Engineer: How does the starting minibinder sit on its target, a thioesterase from Pseudomonadota?

Target: MPIRWGDMDAMGHVNNTVYFRYIEQARISWFDEVNAAPDPAGEGPVIVNAHCSFLKQLKYPGDIEVSTLVGPPGRSSFEMTHEIRLVGADGLAGPVVAEGGAKVVWVNFPAEKSVPLPDRIRTLLPAA

Starting design: QEEKIEEYKNGKWKITMRKEIGGFEFEMIFIFLSKEEAEKNRENAIDIFEEMSEELEKQFKKLQ

Co-folded model of the target and the binder:
Amino acid sequence: MPIRWGDMDAMGHVNNTVYFRYIEQARISWFDEVNAAPDPAGEGPVIVNAHCSFLKQLKYPGDIEVSTLVGPPGRSSFEMTHEIRLVGADGLAGPVVAEGGAKVVWVNFPAEKSVPLPDRIRTLLPAA
Amino acid sequence: QEEKIEEYKNGKWKITMRKEIGGFEFEMIFIFLSKEEAEKNRENAIDIFEEMSEELEKQFKKLQ
Repeated sequence: MPIRWGDMDAMGHVNNTVYFRYIEQARISWFDEVNAAPDPAGEGPVIVNAHCSFLKQLKYPGDIEVSTLVGPPGRSSFEMTHEIRLVGADGLAGPVVAEGGAKVVWVNFPAEKSVPLPDRIRTLLPAA
Repeated sequence: QEEKIEEYKNGKWKITMRKEIGGFEFEMIFIFLSKEEAEKNRENAIDIFEEMSEELEKQFKKLQ
């Protein structure tokens, strides 16, 4: 995806918090791809433990690649991780400029309690 | 809601923010290359945490 000129701060670098927006978009896209929206019973995913490490500065112009990996299932949870890489002039992904992650927990929102991952979600995750 | 800015390994600095929402502890950790980067981005990090906290709170209220 292209880096936007408006993503830069006055110092000419992409603001570090904008890297989190790139990761957030990748996470939302994954949830959309697997139809993880809350069901009519009010059960769905929440992010409970998020992190982001800013490793290298980015500047406009340029392109980035955001990759998403998911870990094996627990009873009600699994880990998501993301890497942001600068895309080189050869069109290949280069060095990692940021990494992030989150723990996803399936909850019943009315009850405010964790619930087991749906079987449909479990089958999308790697074996433990 | 609480926030901490503290030194992390190898000259890096982190901002940790926590809030209890819907019986769950929601935590965000941002790790920066330097103290200067952490301080420069402190208000933006807090804004992101507040935005995500508010959205999560809305989910619990709307689906109850």

Analyst: Every structure and binding outcome here is a computed prediction, with nothing measured experimentally. The binder's third strand pairs backbone to backbone with target A50, C52 and F54. Binder M28, F30, I48 and M52 surround target F20, while binder F24 and F60 meet a patch around target F109 and E112. Binder K40 and E51 form salt bridges with target D9 and R21.

Engineer: What happens if the binder takes F to I at position 32, L to M at 33 and E to N at 37?

Analyst: Predicted binding is weaker. The smaller I32 keeps target F54 but loses N16, M33 shifts from target L55 to F54, and position 37 stays peripheral. Contacts also form elsewhere, and no single mutation can be blamed.

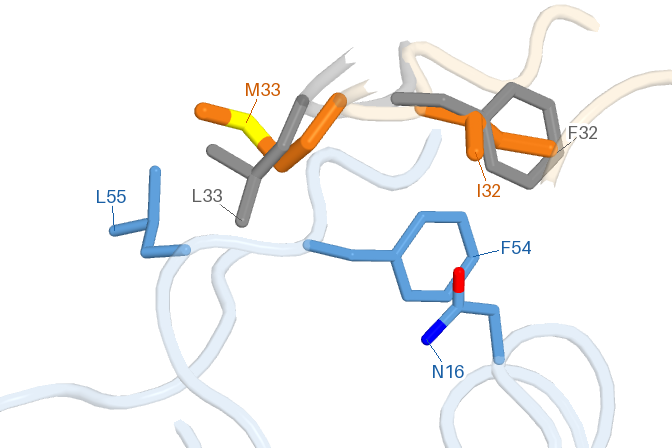
L to M at position 33 and F to I at 32, old side chains gray and new orange, with target N16, F54 and L55 in blue. Only one of the repeated predictions is pictured each time, with dashes for its possible hydrogen bonds; only those that persist from model to model count as bonds in the text.

Engineer: And L to I at position 33 with E to V at 51?

Analyst: That variant ranks about the same and is set aside. I33 still rests against target L55. V51 loses the salt bridge to target R21, suggesting that pairing is dispensable.

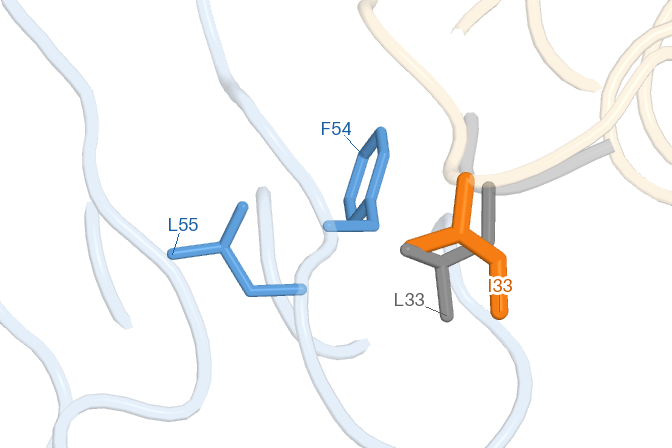
L to I at position 33, beside target F54 and L55.

Engineer: What about G to N at position 22 with I to W at 29?

Analyst: Predicted binding is stronger, and this becomes the working design. In the loop, N22 hydrogen-bonds to target E112, which glycine only grazes. W29 keeps the strand pairing and lays its broad ring against target N49 and H51. Either mutation could be responsible.

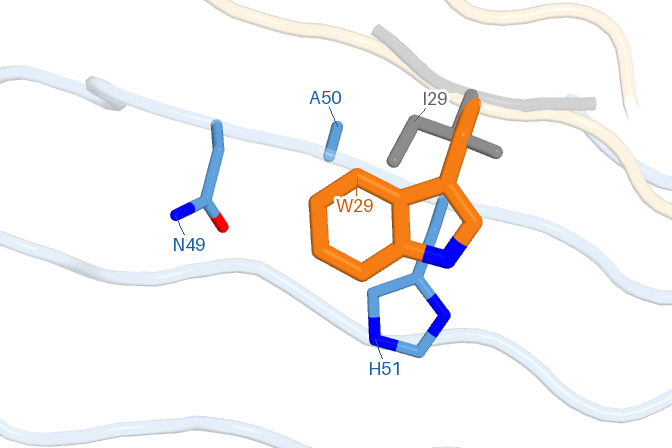
I to W at position 29, with target N49, A50 and H51.

Engineer: From there, F to A at position 60?

Analyst: It is predicted to destabilize the complex. This helix position keeps target F109 but loses E112, as does binder N22. The large ring probably helps organize that corner of the interface.

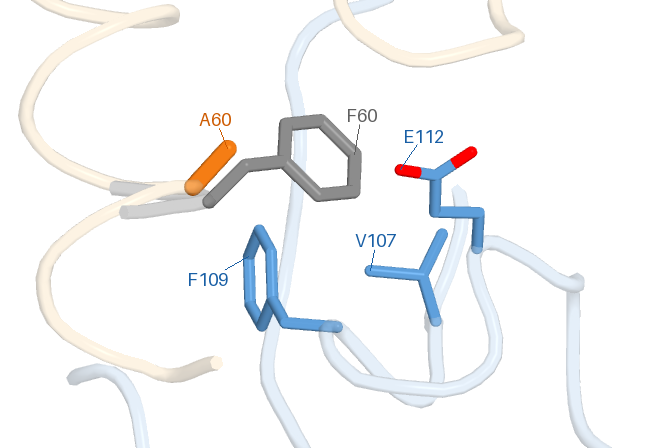
F to A at position 60, near target V107, F109 and E112.

Engineer: How about K to G at position 40 with F to I at 60?

Analyst: Predicted affinity is lower. Glycine gives up the salt bridge to target D9 and may loosen the helix. Binder I60 and N22 both lose target E112, so there are several possible causes.

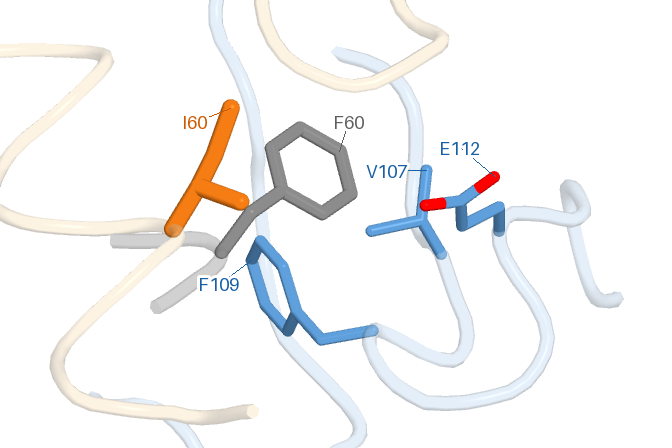
F to I at position 60, near target V107, F109 and E112.

Engineer: And N to G at position 22 with Q to N at 59?

Analyst: It ranks worse. G22 loses the hydrogen bond and nearly all contact with target E112, while N59 still meets target F109. The loop change is more visible, but its effect is not isolated.

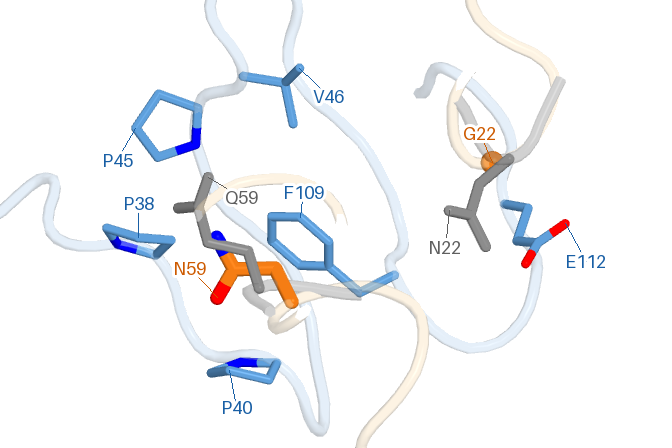
Q to N at position 59 and N to G at 22, with target residues including F109 and E112.

Engineer: What does N to Y at position 22 do?

Analyst: Predicted binding is essentially unchanged, so N22 stays. Tyrosine lies against target E112 without the hydrogen bond, suggesting that simple contact is enough.

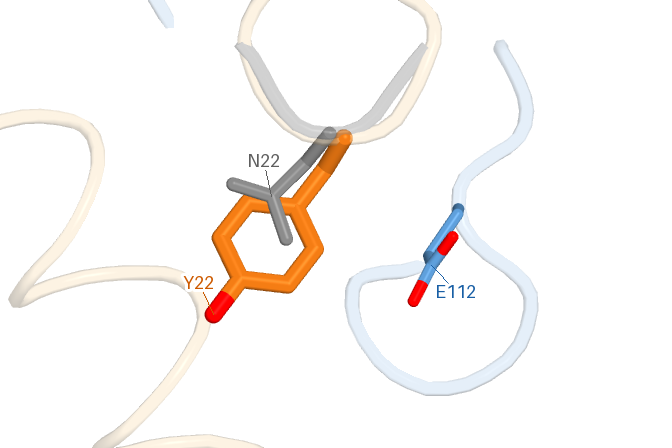
N to Y at position 22, beside target E112.

Engineer: And E to F at position 27?

Analyst: It ranks about level and is not kept. The backbone bonds to target V48 and A50 persist. F27 picks up target N49 as binder W29 loses it, perhaps an even trade.

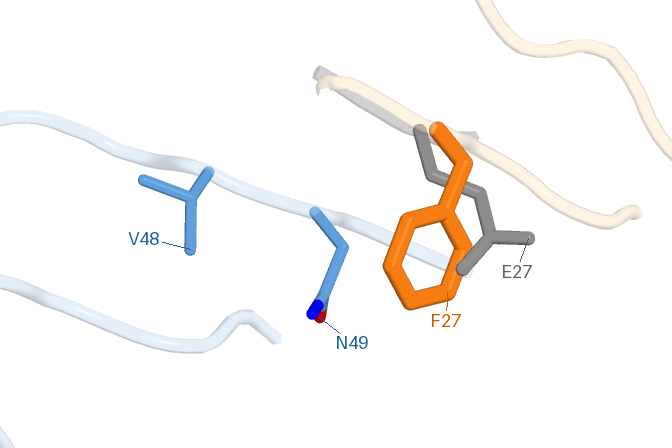
E to F at position 27, with target V48 and N49.

Engineer: What about Q to Y at position 59?

Analyst: Predicted binding weakens. Glutamine sits against target F109, whereas tyrosine hardly reaches it. The rigid ring seems to fit this helix position less well.

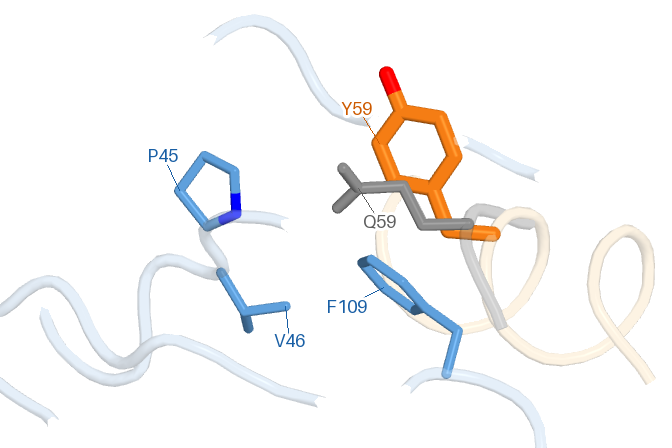
Q to Y at position 59, near target P45, V46 and F109.

Engineer: And F to I at position 60 with L to Y at 63?

Analyst: Predicted affinity is about the same, and neither is carried forward. I60 again loses target E112. Y63 keeps target F109 and exchanges P38 for G42 and P110, while binder Q59 hydrogen-bonds to the backbone of target P45. These gains may offset the loss.

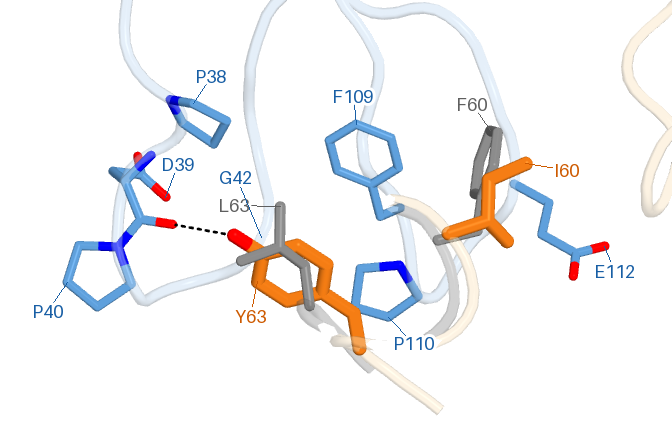
L to Y at position 63 and F to I at 60, with target residues including P38, G42, F109, P110 and E112.

Engineer: How does N to K at position 22 with L to E at 56 fare?

Analyst: It ranks much the same, leaving the working design in place. K22 touches target E112 without the hydrogen bond. E56 trades nonpolar contact with target V46 for a hydrogen bond to the backbone of target I47, and binder K40 loses its salt bridge.

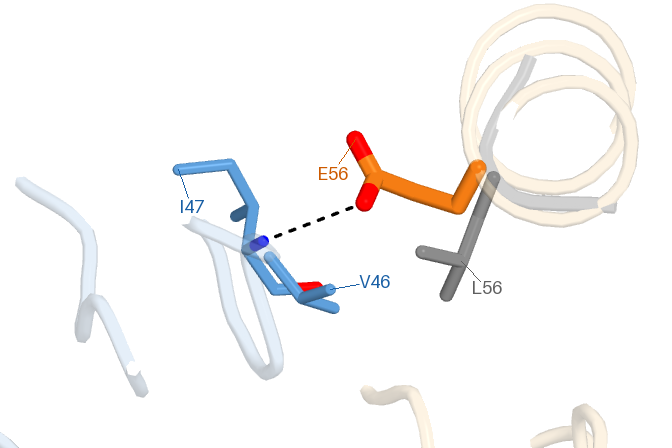
L to E at position 56, beside target V46 and I47.

Engineer: What about N to Q at positions 41 and 44, with I to H at 48?

Analyst: Together they are predicted to destabilize the complex. Q41 keeps target N16, Q44 adds hydrogen bonds to target N15 and T17, and H48 bonds to target E24 but leaves T17. Those bonds may not repay the cost of placing a polar ring against target F20.

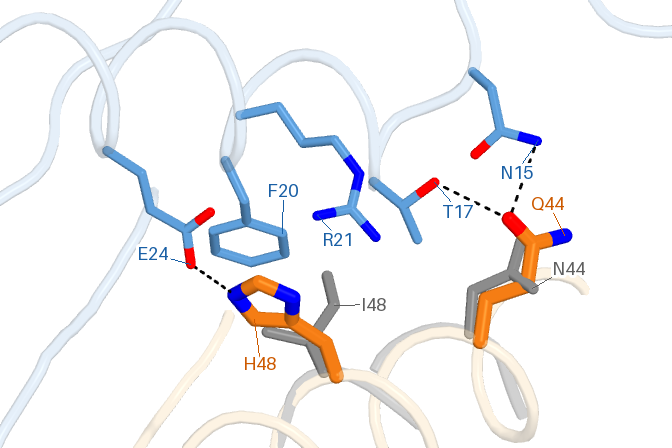
I to H at position 48 and N to Q at 44, with target N15, T17, F20, R21 and E24.

Engineer: And F to Y at position 30, I to M at 31 and I to H at 48?

Analyst: Predicted affinity drops. Y30 keeps target F20 but loses C52 and F54, perhaps because its hydroxyl suits that nonpolar surface poorly. M31 preserves isoleucine's contacts, while H48 again loses target T17. Their contributions cannot be separated.

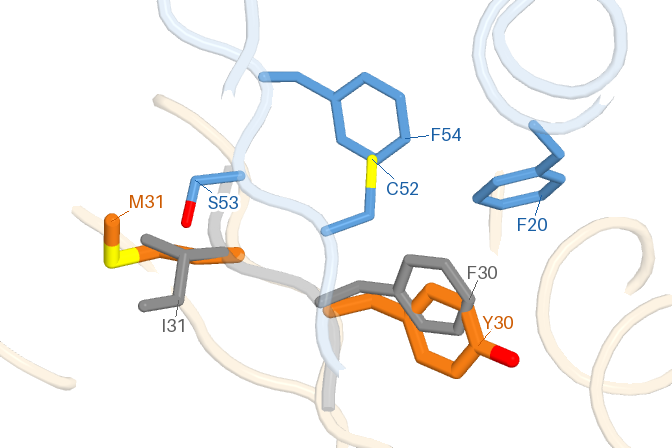
I to M at position 31 and F to Y at 30, with target F20, C52, S53 and F54.

Engineer: What does M to I at position 52 do?

Analyst: It is predicted to stabilize the complex and joins the working design. Both side chains meet target F20, but binder F26 now reaches target N49, and binder F60 reaches target V46. The shorter, branched residue may let the binder settle closer.

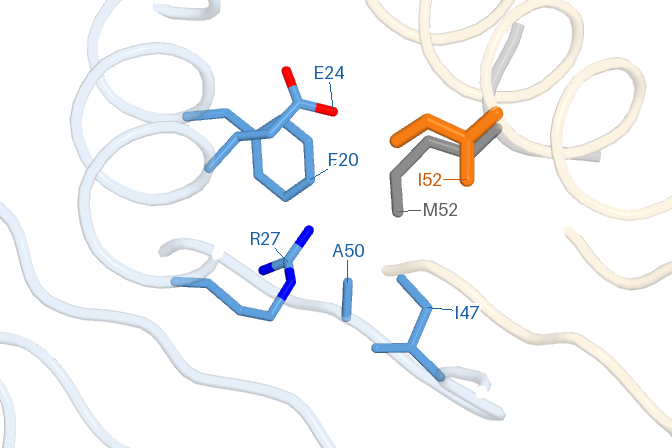
M to I at position 52, near target F20, E24, R27, I47 and A50.

Engineer: And N to A at position 22, K to Y at 40 and L to G at 63?

Analyst: That ranks better, and all three are kept. Y40 replaces the salt bridge with packing against target D9 and M11, and binder N41 gains hydrogen bonds to target N15 and N16. A22 still touches target E112, while G63 gives up target P38 and F109. The gains around Y40 are a plausible cause, though no variant isolates them.

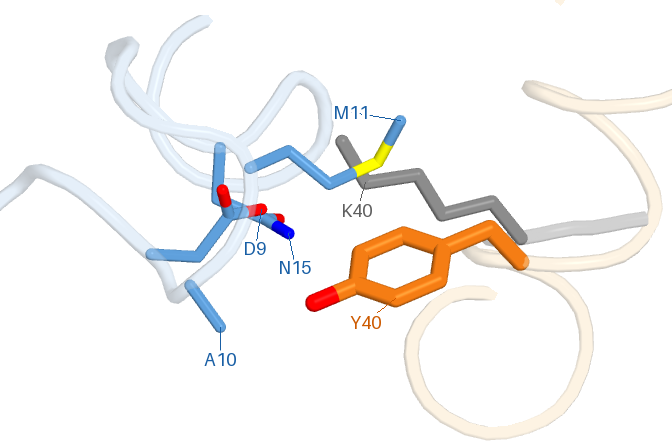
K to Y at position 40, with target D9, A10, M11 and N15.

Engineer: How about I to F at position 48 with G to A at 63?

Analyst: Predicted binding is weaker. A63 gains contact with target F109 and P110, but binder F48, N41 and N44 all lose their packing against target T17, and binder I52 leaves target F20.

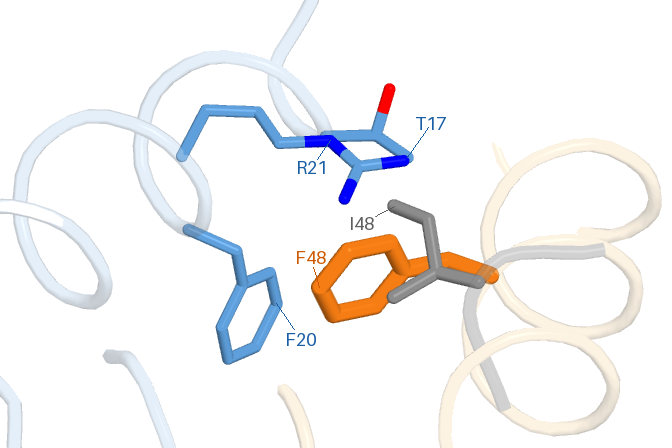
I to F at position 48, beside target T17, F20 and R21.

Engineer: And I to F at position 48 alone?

Analyst: It also ranks worse, so this mutation is unfavorable by itself. The ring keeps target F20 and R21 but loses T17, which histidine also misses. Isoleucine's compact, branched shape apparently fits that stretch of target helix better.

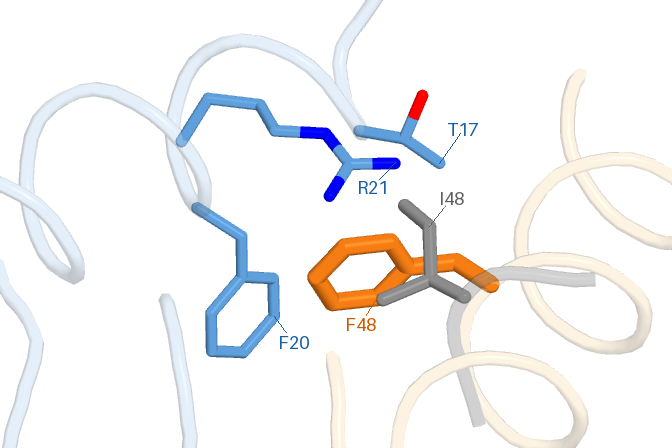
I to F at position 48, with target T17, F20 and R21.

Engineer: Which design comes out best overall?

Analyst: The one carrying A22, W29, Y40, I52 and G63. It ranks far better than the start, with a confidently predicted interface.

Final design: QEEKIEEYKNGKWKITMRKEIAGFEFEMWFIFLSKEEAEYNRENAIDIFEEISEELEKQFKKGQ

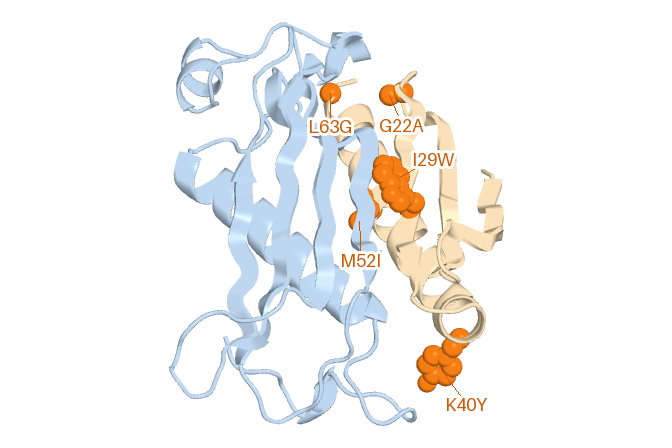
The whole final complex, target pale blue and binder pale orange, with side chains that differ from the start as orange spheres.

Engineer: So what does this target want from a binder?

Analyst: The predictions favor a strand paired along target V48 to F54, with nonpolar side chains around target F20: binder M28, F30 and isoleucines at 48 and 52. They favor aromatic F24 and F60 on the binder near target E112, with a side chain at binder position 22 touching it too, hydrogen-bonded or not. Binder W29 and Y40 add broad ring contacts, though each is supported only in combination.

They disfavor histidine or phenylalanine at binder position 48, tyrosine at 59, alanine at 60 and possibly tyrosine at 30. Neither starting salt bridge appears essential, and extra hydrogen bonds do not reliably raise predicted affinity when close packing is lost.